# Nanobody variants against Acinetobacter shikimate dehydrogenase

A glutamate on one helix of Acinetobacter shikimate dehydrogenase (NADP(+)) stood out in this largely helical site. In the starting model it was hydrogen-bonded to the nanobody's CDR2 loop and, with neighboring leucines, formed a seat for a phenylalanine. All structures and binding effects described here were computed, and none was measured.

Target sequence: MININGKTKLIALIGDPIEKAKTPELMNQLLEERGLLGEYIAIGFHISPEHLKDAIEGIKKIHNFVGAVVTMPHKQQIISLIDSCESEVKFIEACNLIYRQPDASLHGYNFDGVGFVAGLKSNGYVLKNKRCVLMGAGGAASAIAYALLAEECLELNILNRSHERAEKLKHHLLEAKFKNITIKINEKVVEHFDLLINATPLGMNETDPLPTTEDIIKKAKMVAECVVTVEKTKLLTLAEQHTQIHLGKAMLEGQLGLMLDLFVRGRR

Starting nanobody: EVQLVESGGGLVQAGGSLRLSCAASGSISSALGMGWYRQAPGKQRVVVASINAFGSTFYSNSVKGRFTISRDNAKNTVYLQMNSLKPEDTAVYYCWLWLTLSKEYWGQGTQVTVSS

Co-folded model of the target and the binder:
Amino acid sequence: MININGKTKLIALIGDPIEKAKTPELMNQLLEERGLLGEYIAIGFHISPEHLKDAIEGIKKIHNFVGAVVTMPHKQQIISLIDSCESEVKFIEACNLIYRQPDASLHGYNFDGVGFVAGLKSNGYVLKNKRCVLMGAGGAASAIAYALLAEECLELNILNRSHERAEKLKHHLLEAKFKNITIKINEKVVEHFDLLINATPLGMNETDPLPTTEDIIKKAKMVAECVVTVEKTKLLTLAEQHTQIHLGKAMLEGQLGLMLDLFVRGRR
Amino acid sequence: EVQLVESGGGLVQAGGSLRLSCAASGSISSALGMGWYRQAPGKQRVVVASINAFGSTFYSNSVKGRFTISRDNAKNTVYLQMNSLKPEDTAVYYCWLWLTLSKEYWGQGTQVTVSS
Repeated sequence: MININGKTKLIALIGDPIEKAKTPELMNQLLEERGLLGEYIAIGFHISPEHLKDAIEGIKKIHNFVGAVVTMPHKQQIISLIDSCESEVKFIEACNLIYRQPDASLHGYNFDGVGFVAGLKSNGYVLKNKRCVLMGAGGAASAIAYALLAEECLELNILNRSHERAEKLKHHLLEAKFKNITIKINEKVVEHFDLLINATPLGMNETDPLPTTEDIIKKAKMVAECVVTVEKTKLLTLAEQHTQIHLGKAMLEGQLGLMLDLFVRGRR
Repeated sequence: EVQLVESGGGLVQAGGSLRLSCAASGSISSALGMGWYRQAPGKQRVVVASINAFGSTFYSNSVKGRFTISRDNAKNTVYLQMNSLKPEDTAVYYCWLWLTLSKEYWGQGTQVTVSS
């Protein structure tokens, strides 16, 4: 029997809307697996953008608040409302986790990139020296690109309809001064490569076009998805006929594990 | 410090079956990932099958439909049931456990040899 009492600590999911989000359920499942459910509980905080500032100020005064997963639409706004953050939050310009430090200050993290990597690593995939093709140049793509470079991938070819946005991402990544990495933009894919990653929103809706061609898919040793709204997107359904696939839910599952490790590290 | 001990390897005829076991010295219930890699002579170590804390499984295409990964959290043990074995499956099989943060552990390996 789960014992919720006055000693129970709170982990939140902060977003708008949140009723269909799987994070509280999955986090509580992990807590149960670790024998920590009841000592901690994960719940949703449905907070609109115009009330986020006041809510965060109130949350800082809640002594049994441990931290929160932060999701759409708050990932950018939250940065100005917290006290400090990791350098990757500054690079990505988005924060998906806040942690309450012992002095009650809030510290921000972004687990999107490392969570994607964790999902691959949990399935035994090694990224070092791999040739990667990344579709997209938005926030998710930026987080994933940074994490791929940190894992020492050999090559990153950024495919994006806007060449300008892809060039901006490449320039930003080069400022991080990773060693021995080749970054290409919209390079024609003529050879086989290791990993194709969909970091665009294409596939969230049933009517979305494929984010790339079957020709490119056939050249990848693995195709990875970031879309989680469906179990298997059209991209992955086609890809699995030719190659290995990596489901979008693996990114979510990977980062929840890392996030929980952070939330529970302060146990007495 | 978690130690991983594999067992169940050996020599088997093509078409046969083996069941590998990997006993961990500590709890596996919260592991970010766990599973099996293999390394054939002169080749890189590659993933065979994995399972995460949510029970989500992954199989390389070369073994899908023939191999089944499972875990028993009460016994801190990960299993690989290998059916319809082929000479190409000959390799050293390594148990792998990724517990928390950056901590990952490897077994010493167990030899699987499939003769024609």

Residues are numbered sequentially along each chain, without an antibody numbering scheme. Each variant was built on, and compared with, the best design up to that point, called the incumbent.

## 1. Ser50Tyr + Phe54Leu

Both mutations fell in CDR2. Binder Ser50 had hydrogen-bonded to target Asn123 and the backbone of Ser122, while binder Phe54 had rested on target Leu26, Leu30 and Glu253.

When binding was assessed, the variant was predicted to bind far less strongly than the starting design. No reliable pose was obtained. A tyrosine may not fit where a small serine reached the target backbone, although this pair alone could not separate the two mutations.

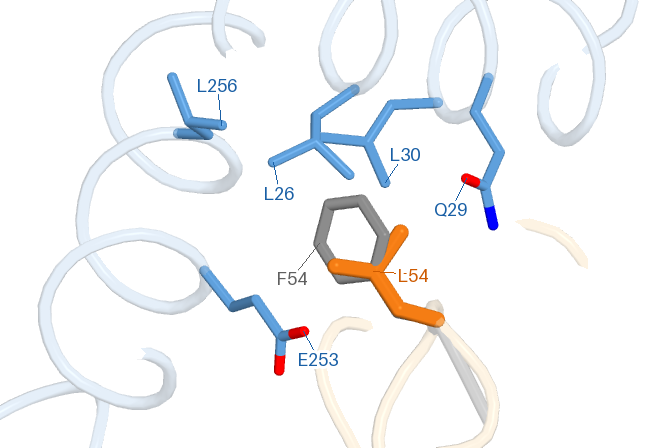
Phe54Leu, laid onto the earlier design's pose, near target Leu26, Leu30 and Glu253, with the old side chain gray, the new one orange and target residues blue. These views use one predicted model apiece and draw its polar contacts as dashes; the text follows the consensus of the predictions, so the two can differ.

## 2. Ala31Tyr + Ser102Arg

Neither binder Ala31 in CDR1 nor Ser102 in CDR3 had touched the target consistently.

The pair strongly favored predicted binding, and the variant became the incumbent. Arg102 formed a salt bridge with target Glu151, though it also lay near the like charge of Lys121. Tyr31 made no lasting contact. Contacts shifted elsewhere too, with binder Phe58 reaching target Gln244 and binder Trp98 leaving Ala118. The salt bridge may have helped, but so might an indirect effect of Tyr31 on its loop.

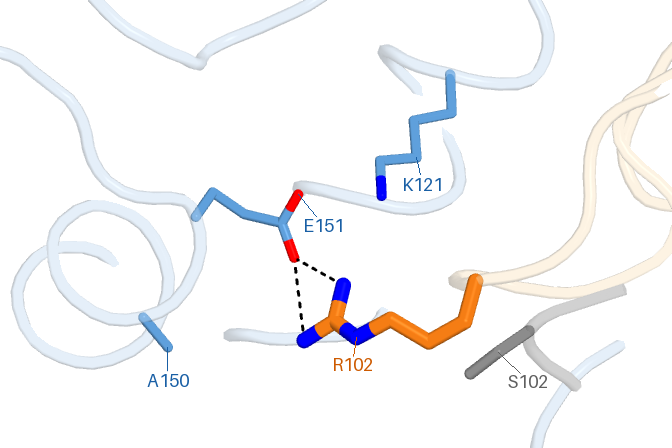
Ser102Arg with target Lys121, Ala150 and Glu151.

## 3. Asn52Thr + Phe58Tyr

In CDR2, binder Asn52 had hydrogen-bonded to target Glu253, and binder Phe58 had lain against target Asn123, Met222 and Gln244.

Carrying these mutations, the modelled complex appeared far less stable than the incumbent's, and its pose was uncertain. Threonine is shorter than asparagine and may have been unable to reach the Glu253 carboxylate, but neither mutation was tested alone.

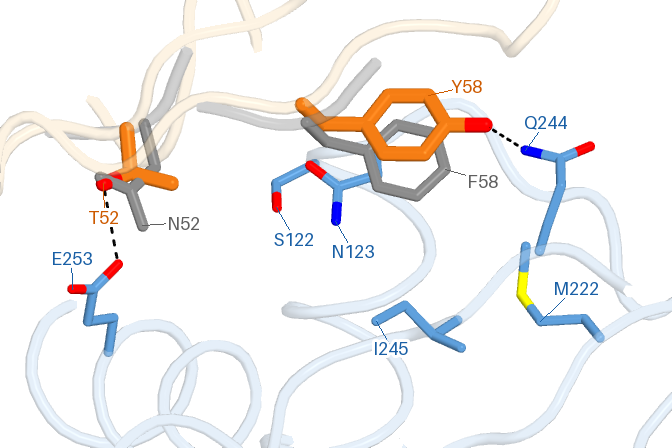
Phe58Tyr and Asn52Thr with target Asn123, Met222, Gln244 and Glu253.

## 4. Phe54Asn + Phe58Thr

This variant replaced both CDR2 phenylalanines with small polar residues. Binder Phe54 had covered target Leu26, Leu30, Glu253 and Leu256, and binder Phe58 had covered Asn123, Met222 and Gln244.

The variant was predicted to bind the target much worse. It had no dependable pose. Removing both rings probably took away too much nonpolar surface, and an amide is a poor partner for leucines.

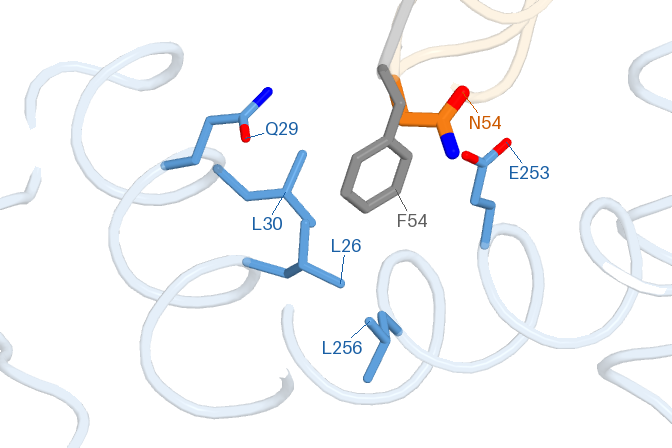
Phe54Asn, laid onto the earlier design's pose, with target Leu26, Leu30, Glu253 and Leu256.

## 5. Phe54Ile

Binder Phe54, on the patch formed by target Leu26, Leu30, Glu253 and Leu256, was changed alone to an aliphatic residue.

Computed binding was far weaker than the incumbent's, and the variant could not be placed with confidence. Hydrophobicity was evidently not enough. Isoleucine branches at the β-carbon, which may have crowded the contact or strained the CDR2 backbone.

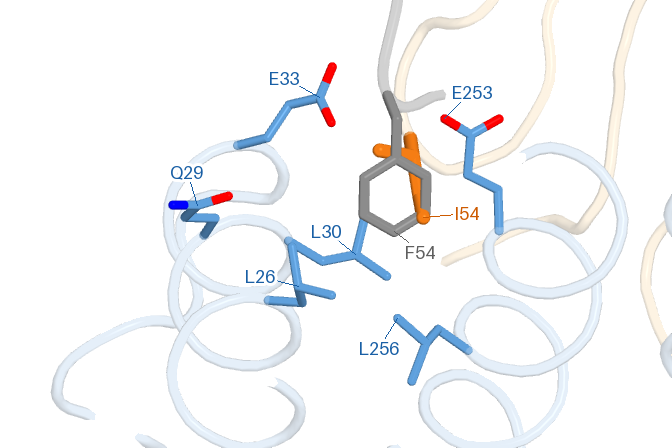
Phe54Ile with target Leu26, Leu30, Glu253 and Leu256.

## 6. Trp98Phe + Arg102Thr

In CDR3, binder Trp98 had leaned on target Lys121, and binder Arg102 had paired with Glu151 close to that lysine.

Together the mutations had a neutral influence on predicted binding, and the incumbent was retained. Phe98 still met Lys121, whereas Thr102 made no persistent contact. Either the salt bridge was worth little beside the nearby positive charge, or the smaller ring at position 98 offset its loss.

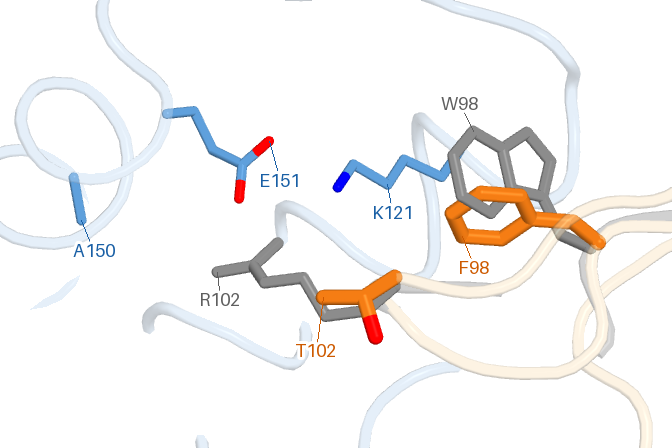
Trp98Phe and Arg102Thr with target Lys121, Ala150 and Glu151.

## 7. Trp98Leu

Binder Trp98, which lay against target Lys121, was replaced on its own.

With leucine there, the modelled complex appeared more stable, and the variant became the incumbent. Leu98 kept the Lys121 contact. Binder Val47 regained target Gly124, while binder Leu32 lost Ala118 and binder Leu101 lost Val114. The contacts did not clearly explain the gain, though leucine may cover the lysine's aliphatic stem with less crowding than an indole.

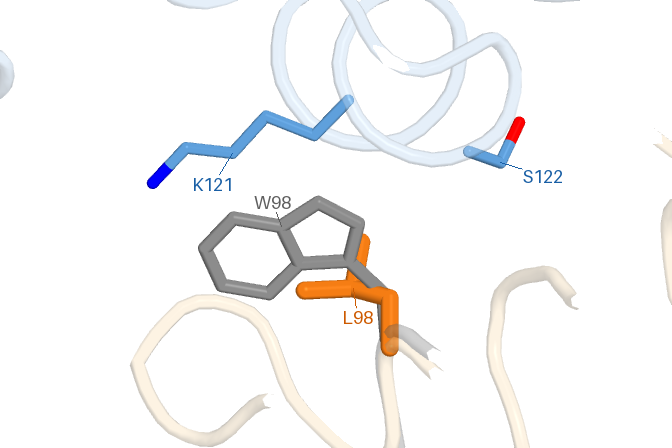
Trp98Leu with target Lys121 and Ser122.

## 8. Phe54Leu

Binder Phe54 had sat on target Leu26, Leu30, Glu253 and Leu256, with its backbone hydrogen-bonded to Gln29.

The variant was predicted to bind about as well as the incumbent and was not adopted. Leu54 kept the backbone bond and most of the packing, exchanging target Leu256 for Gln29. An aromatic ring therefore seemed unnecessary, and leucine's more distant branch point may explain its difference from isoleucine. The result also implicated Ser50Tyr in variant 1, although the background had since changed.

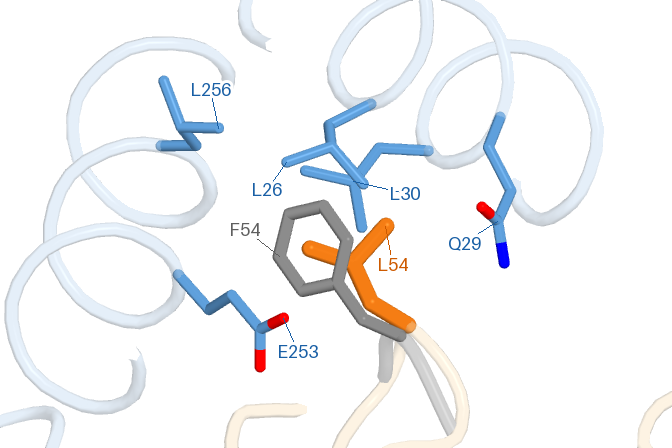
Phe54Leu with target Leu26, Gln29, Leu30, Glu253 and Leu256.

## 9. Leu32Ile + Phe54Tyr

Binder Leu32 in CDR1 had only grazed target Ala118, Ser122 and Leu258. Binder Phe54 had occupied the leucine patch beside Glu253.

The variant was computed to bind about as strongly as the incumbent, which stayed in place. Ile32 settled against target Ala118 and Ser122. Tyr54 remained on the patch and hydrogen-bonded to the backbone of target Leu26. These gains may have been cancelled by losses elsewhere, including the bond from binder Ser50 to target Asn123 and the contact of binder Phe58 with Met222.

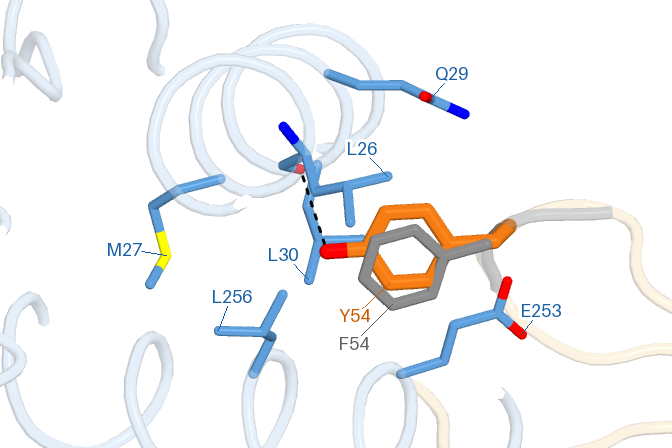
Phe54Tyr with target Leu26, Gln29, Leu30 and Glu253.

## 10. Phe54Ala

This mutation cut binder Phe54 back to a methyl group, removing the ring that had spanned target Leu26, Leu30, Glu253 and Leu256.

The truncation disfavored predicted binding. Ala54 touched only Glu253, and the backbone bond to target Gln29 was gone. The penalty was milder than isoleucine's, suggesting that leaving the patch uncovered cost less than presenting the wrong shape.

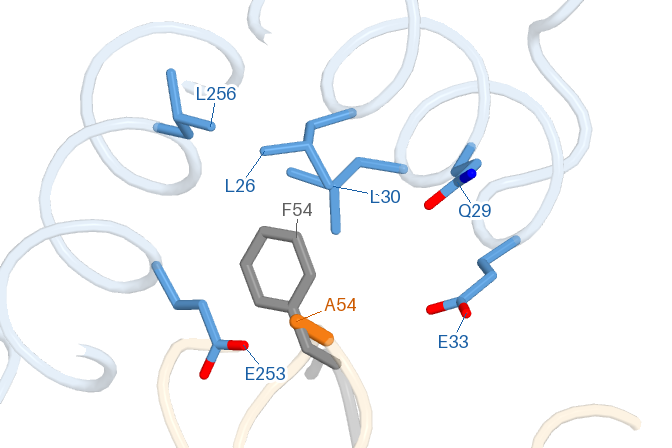
Phe54Ala with target Leu26, Gln29, Leu30, Glu253 and Leu256.

## 11. Gly33Ala + Phe58Tyr

Binder Gly33 in CDR1 had scarcely reached target Ser122. Binder Phe58 had lain across target Asn123, Met222 and Gln244.

Carrying both mutations, the modelled complex appeared more stable, and this variant became the incumbent. Ala33 packed against Ser122, while Tyr58 stayed on Asn123 and hydrogen-bonded to Gln244. Binder Leu32 and Leu101 gained target Leu258 and Val114, respectively, although some hydrogen bonds to the target were lost elsewhere.

A methyl filling a small gap and a hydroxyl meeting an amide could each have contributed. The tolerance of Tyr58 here pointed to Asn52Thr as the likelier liability in variant 3.

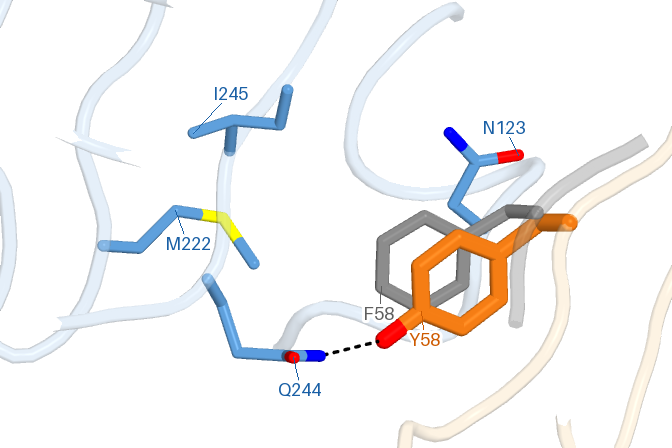
Phe58Tyr with target Asn123, Met222, Gln244 and Ile245.

## 12. Ser29Arg + Ala33Glu

Both mutations added charge to CDR1. Binder Ser29 had brushed target Arg34, and binder Ala33 had sat against target Ser122.

The variant was predicted to bind far worse, with no credible pose. The new arginine may have been repelled by target Arg34, and the new glutamate may have forced a charge into a space suited to a methyl group. Their effects could not be separated.

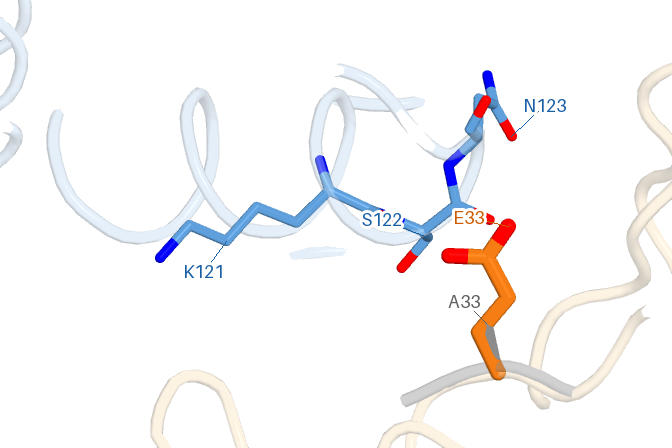
Ala33Glu, laid onto the earlier design's pose, with target Lys121, Ser122 and Asn123.

## 13. Ser30Glu + Leu98Asn

Binder Ser30 in CDR1 had touched target Arg34 and hydrogen-bonded to Asp261. Binder Leu98 had rested on target Lys121.

Predicted binding was much weaker than the incumbent's. Glu30 kept the Arg34 contact and formed a salt bridge with target Arg268, but it placed a negative charge beside Asp261. Asn98 hydrogen-bonded to the Lys121 backbone instead of packing on that residue, and binder Leu32 left target Leu258. Repulsion, lost nonpolar contact or both probably outweighed the new polar interactions.

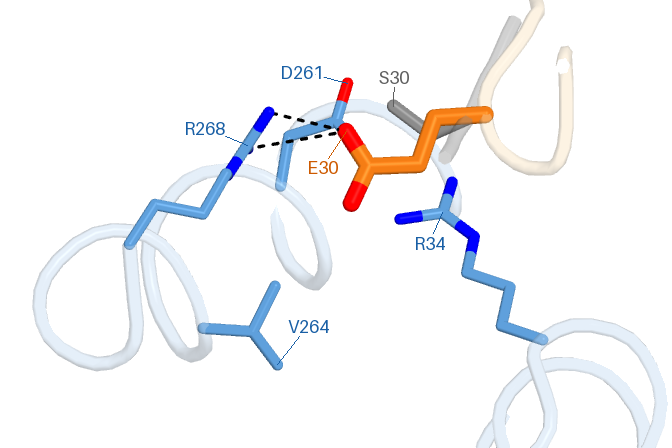
Ser30Glu with target Arg34, Asp261, Val264 and Arg268.

## 14. Phe54Leu + Arg102Lys

Binder Phe54 had contacted target Leu26, Leu30 and Glu253, with a backbone bond to Gln29. Binder Arg102 had formed the salt bridge to target Glu151.

The pair left predicted binding essentially unchanged and was not carried forward. Leu54 again preserved the packing and the backbone bond, while Lys102 found no regular partner. Since Phe54Leu had been neutral alone, the salt bridge appeared dispensable, consistent with variant 6.

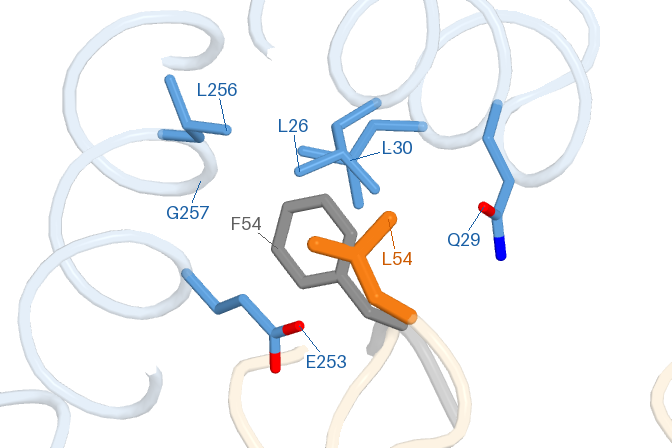
Phe54Leu with target Leu26, Gln29, Leu30 and Glu253.

## 15. Ser50Gly + Phe54Pro

Binder Ser50 had hydrogen-bonded to target Asn123 and the Ser122 backbone. Binder Phe54 had covered the leucine patch and bonded to target Gln29.

With these mutations, the modelled complex appeared far less stable. The nanobody shifted on the target, Gly50 made no sustained contact, and Pro54 retained only target Leu30 and Glu253. Loss of the serine hydroxyl and proline's constraint on the loop were both plausible causes.

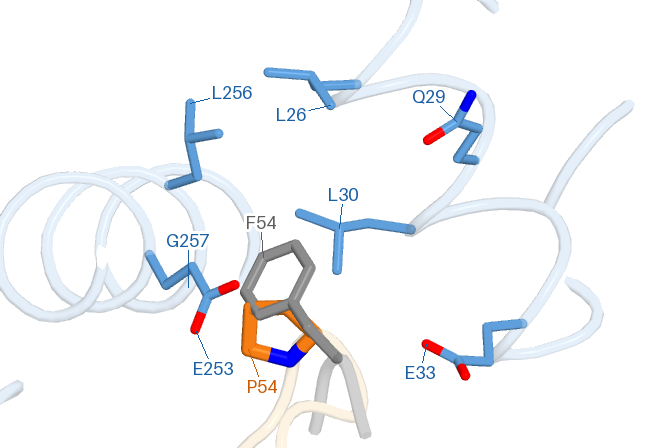
Phe54Pro with target Leu26, Gln29, Leu30 and Glu253.

## 16. Leu98Trp

Binder Leu98, in contact with target Lys121, was returned to the original tryptophan.

The variant was predicted to bind the target much worse. Trp98 spread over target Ala118, Lys121 and Ser122, and binder Glu104 gained a salt bridge to Lys121. However, binder Leu101 lost its hold on target Val114, Val117 and Ala118. In this background the indole seemed to displace a more useful neighbor. As in variant 7, leucine was preferred.

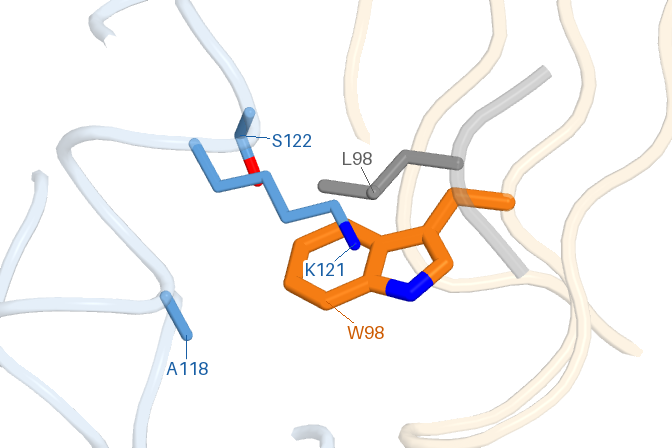
Leu98Trp with target Ala118, Lys121 and Ser122.

## 17. Ser30Thr + Leu32Tyr

In CDR1, binder Ser30 had touched target Arg34 and bonded to Asp261, and binder Leu32 had met target Leu258.

The variant was computed to bind about as strongly as the incumbent and did not replace it. Thr30 kept Arg34 but lost the hydrogen bond, and Tyr32 stayed on Leu258. Binder Tyr58 gained packing on target Met222 and Gln244, and binder Tyr37 bonded to the Gly124 backbone, while binder Leu101 lost Val114 and Val117. These changes may have roughly balanced.

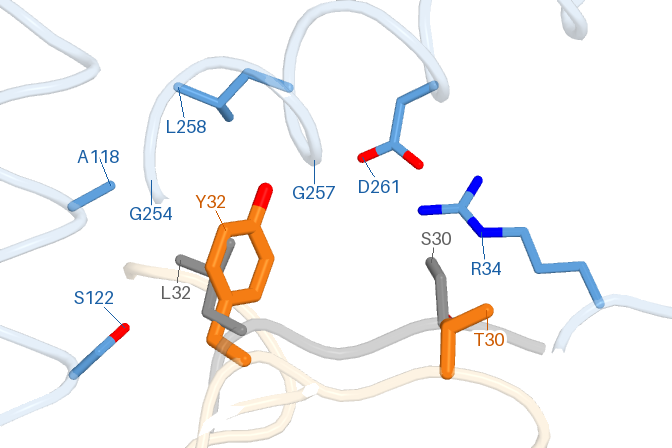
Leu32Tyr and Ser30Thr with target Arg34, Leu258 and Asp261.

## The best design

Variant 11 was the best overall, carrying Ala31Tyr + Gly33Ala + Phe58Tyr + Trp98Leu + Ser102Arg. It was predicted to bind far better than the starting nanobody, and its interface was modelled with confidence.

Final nanobody: EVQLVESGGGLVQAGGSLRLSCAASGSISSYLAMGWYRQAPGKQRVVVASINAFGSTYYSNSVKGRFTISRDNAKNTVYLQMNSLKPEDTAVYYCWLLLTLRKEYWGQGTQVTVSS

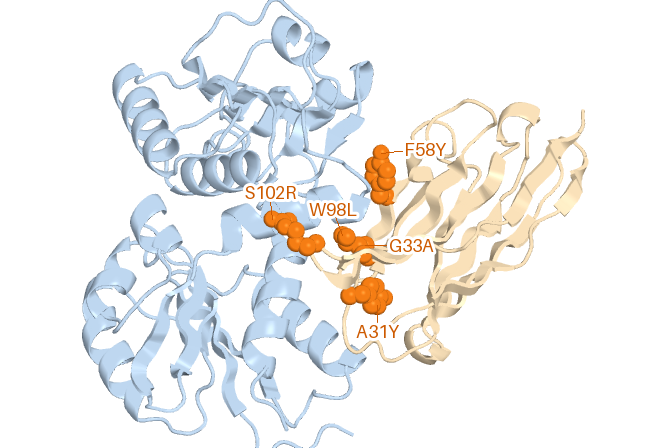
The final complex, with the target pale blue, the binder pale orange and side chains that differ from the start shown as orange spheres.

## What the predictions favor at this site

The predictions favored a CDR2 that combined small polar residues with well-shaped hydrophobic ones. Binder Ser50 bonded to target Ser122 and Asn123, and binder Asn52 and Ser56 to Glu253. Every variant altering position 50 or 52 fared far worse, though always with a second mutation. Position 54 favored phenylalanine or leucine over target Leu26 and Leu30, and accepted tyrosine in a pair. Position 58 suited a ring against target Asn123, with tyrosine also bonding to Gln244.

Along the target helix bearing Lys121, the models preferred leucine at binder position 98, with room for binder Leu101 on target Val114, Val117 and Ala118. A small residue at binder position 33 fitted against target Ser122. Binder position 32 accepted several hydrophobic side chains, and position 102 did not appear to need its salt bridge.

The predictions argued most directly against isoleucine or alanine at binder position 54 and tryptophan at 98. Paired mutations also cautioned against asparagine or proline at 54, asparagine at 98, and charged CDR1 residues facing target Ser122 or a like charge on Arg34 or Asp261.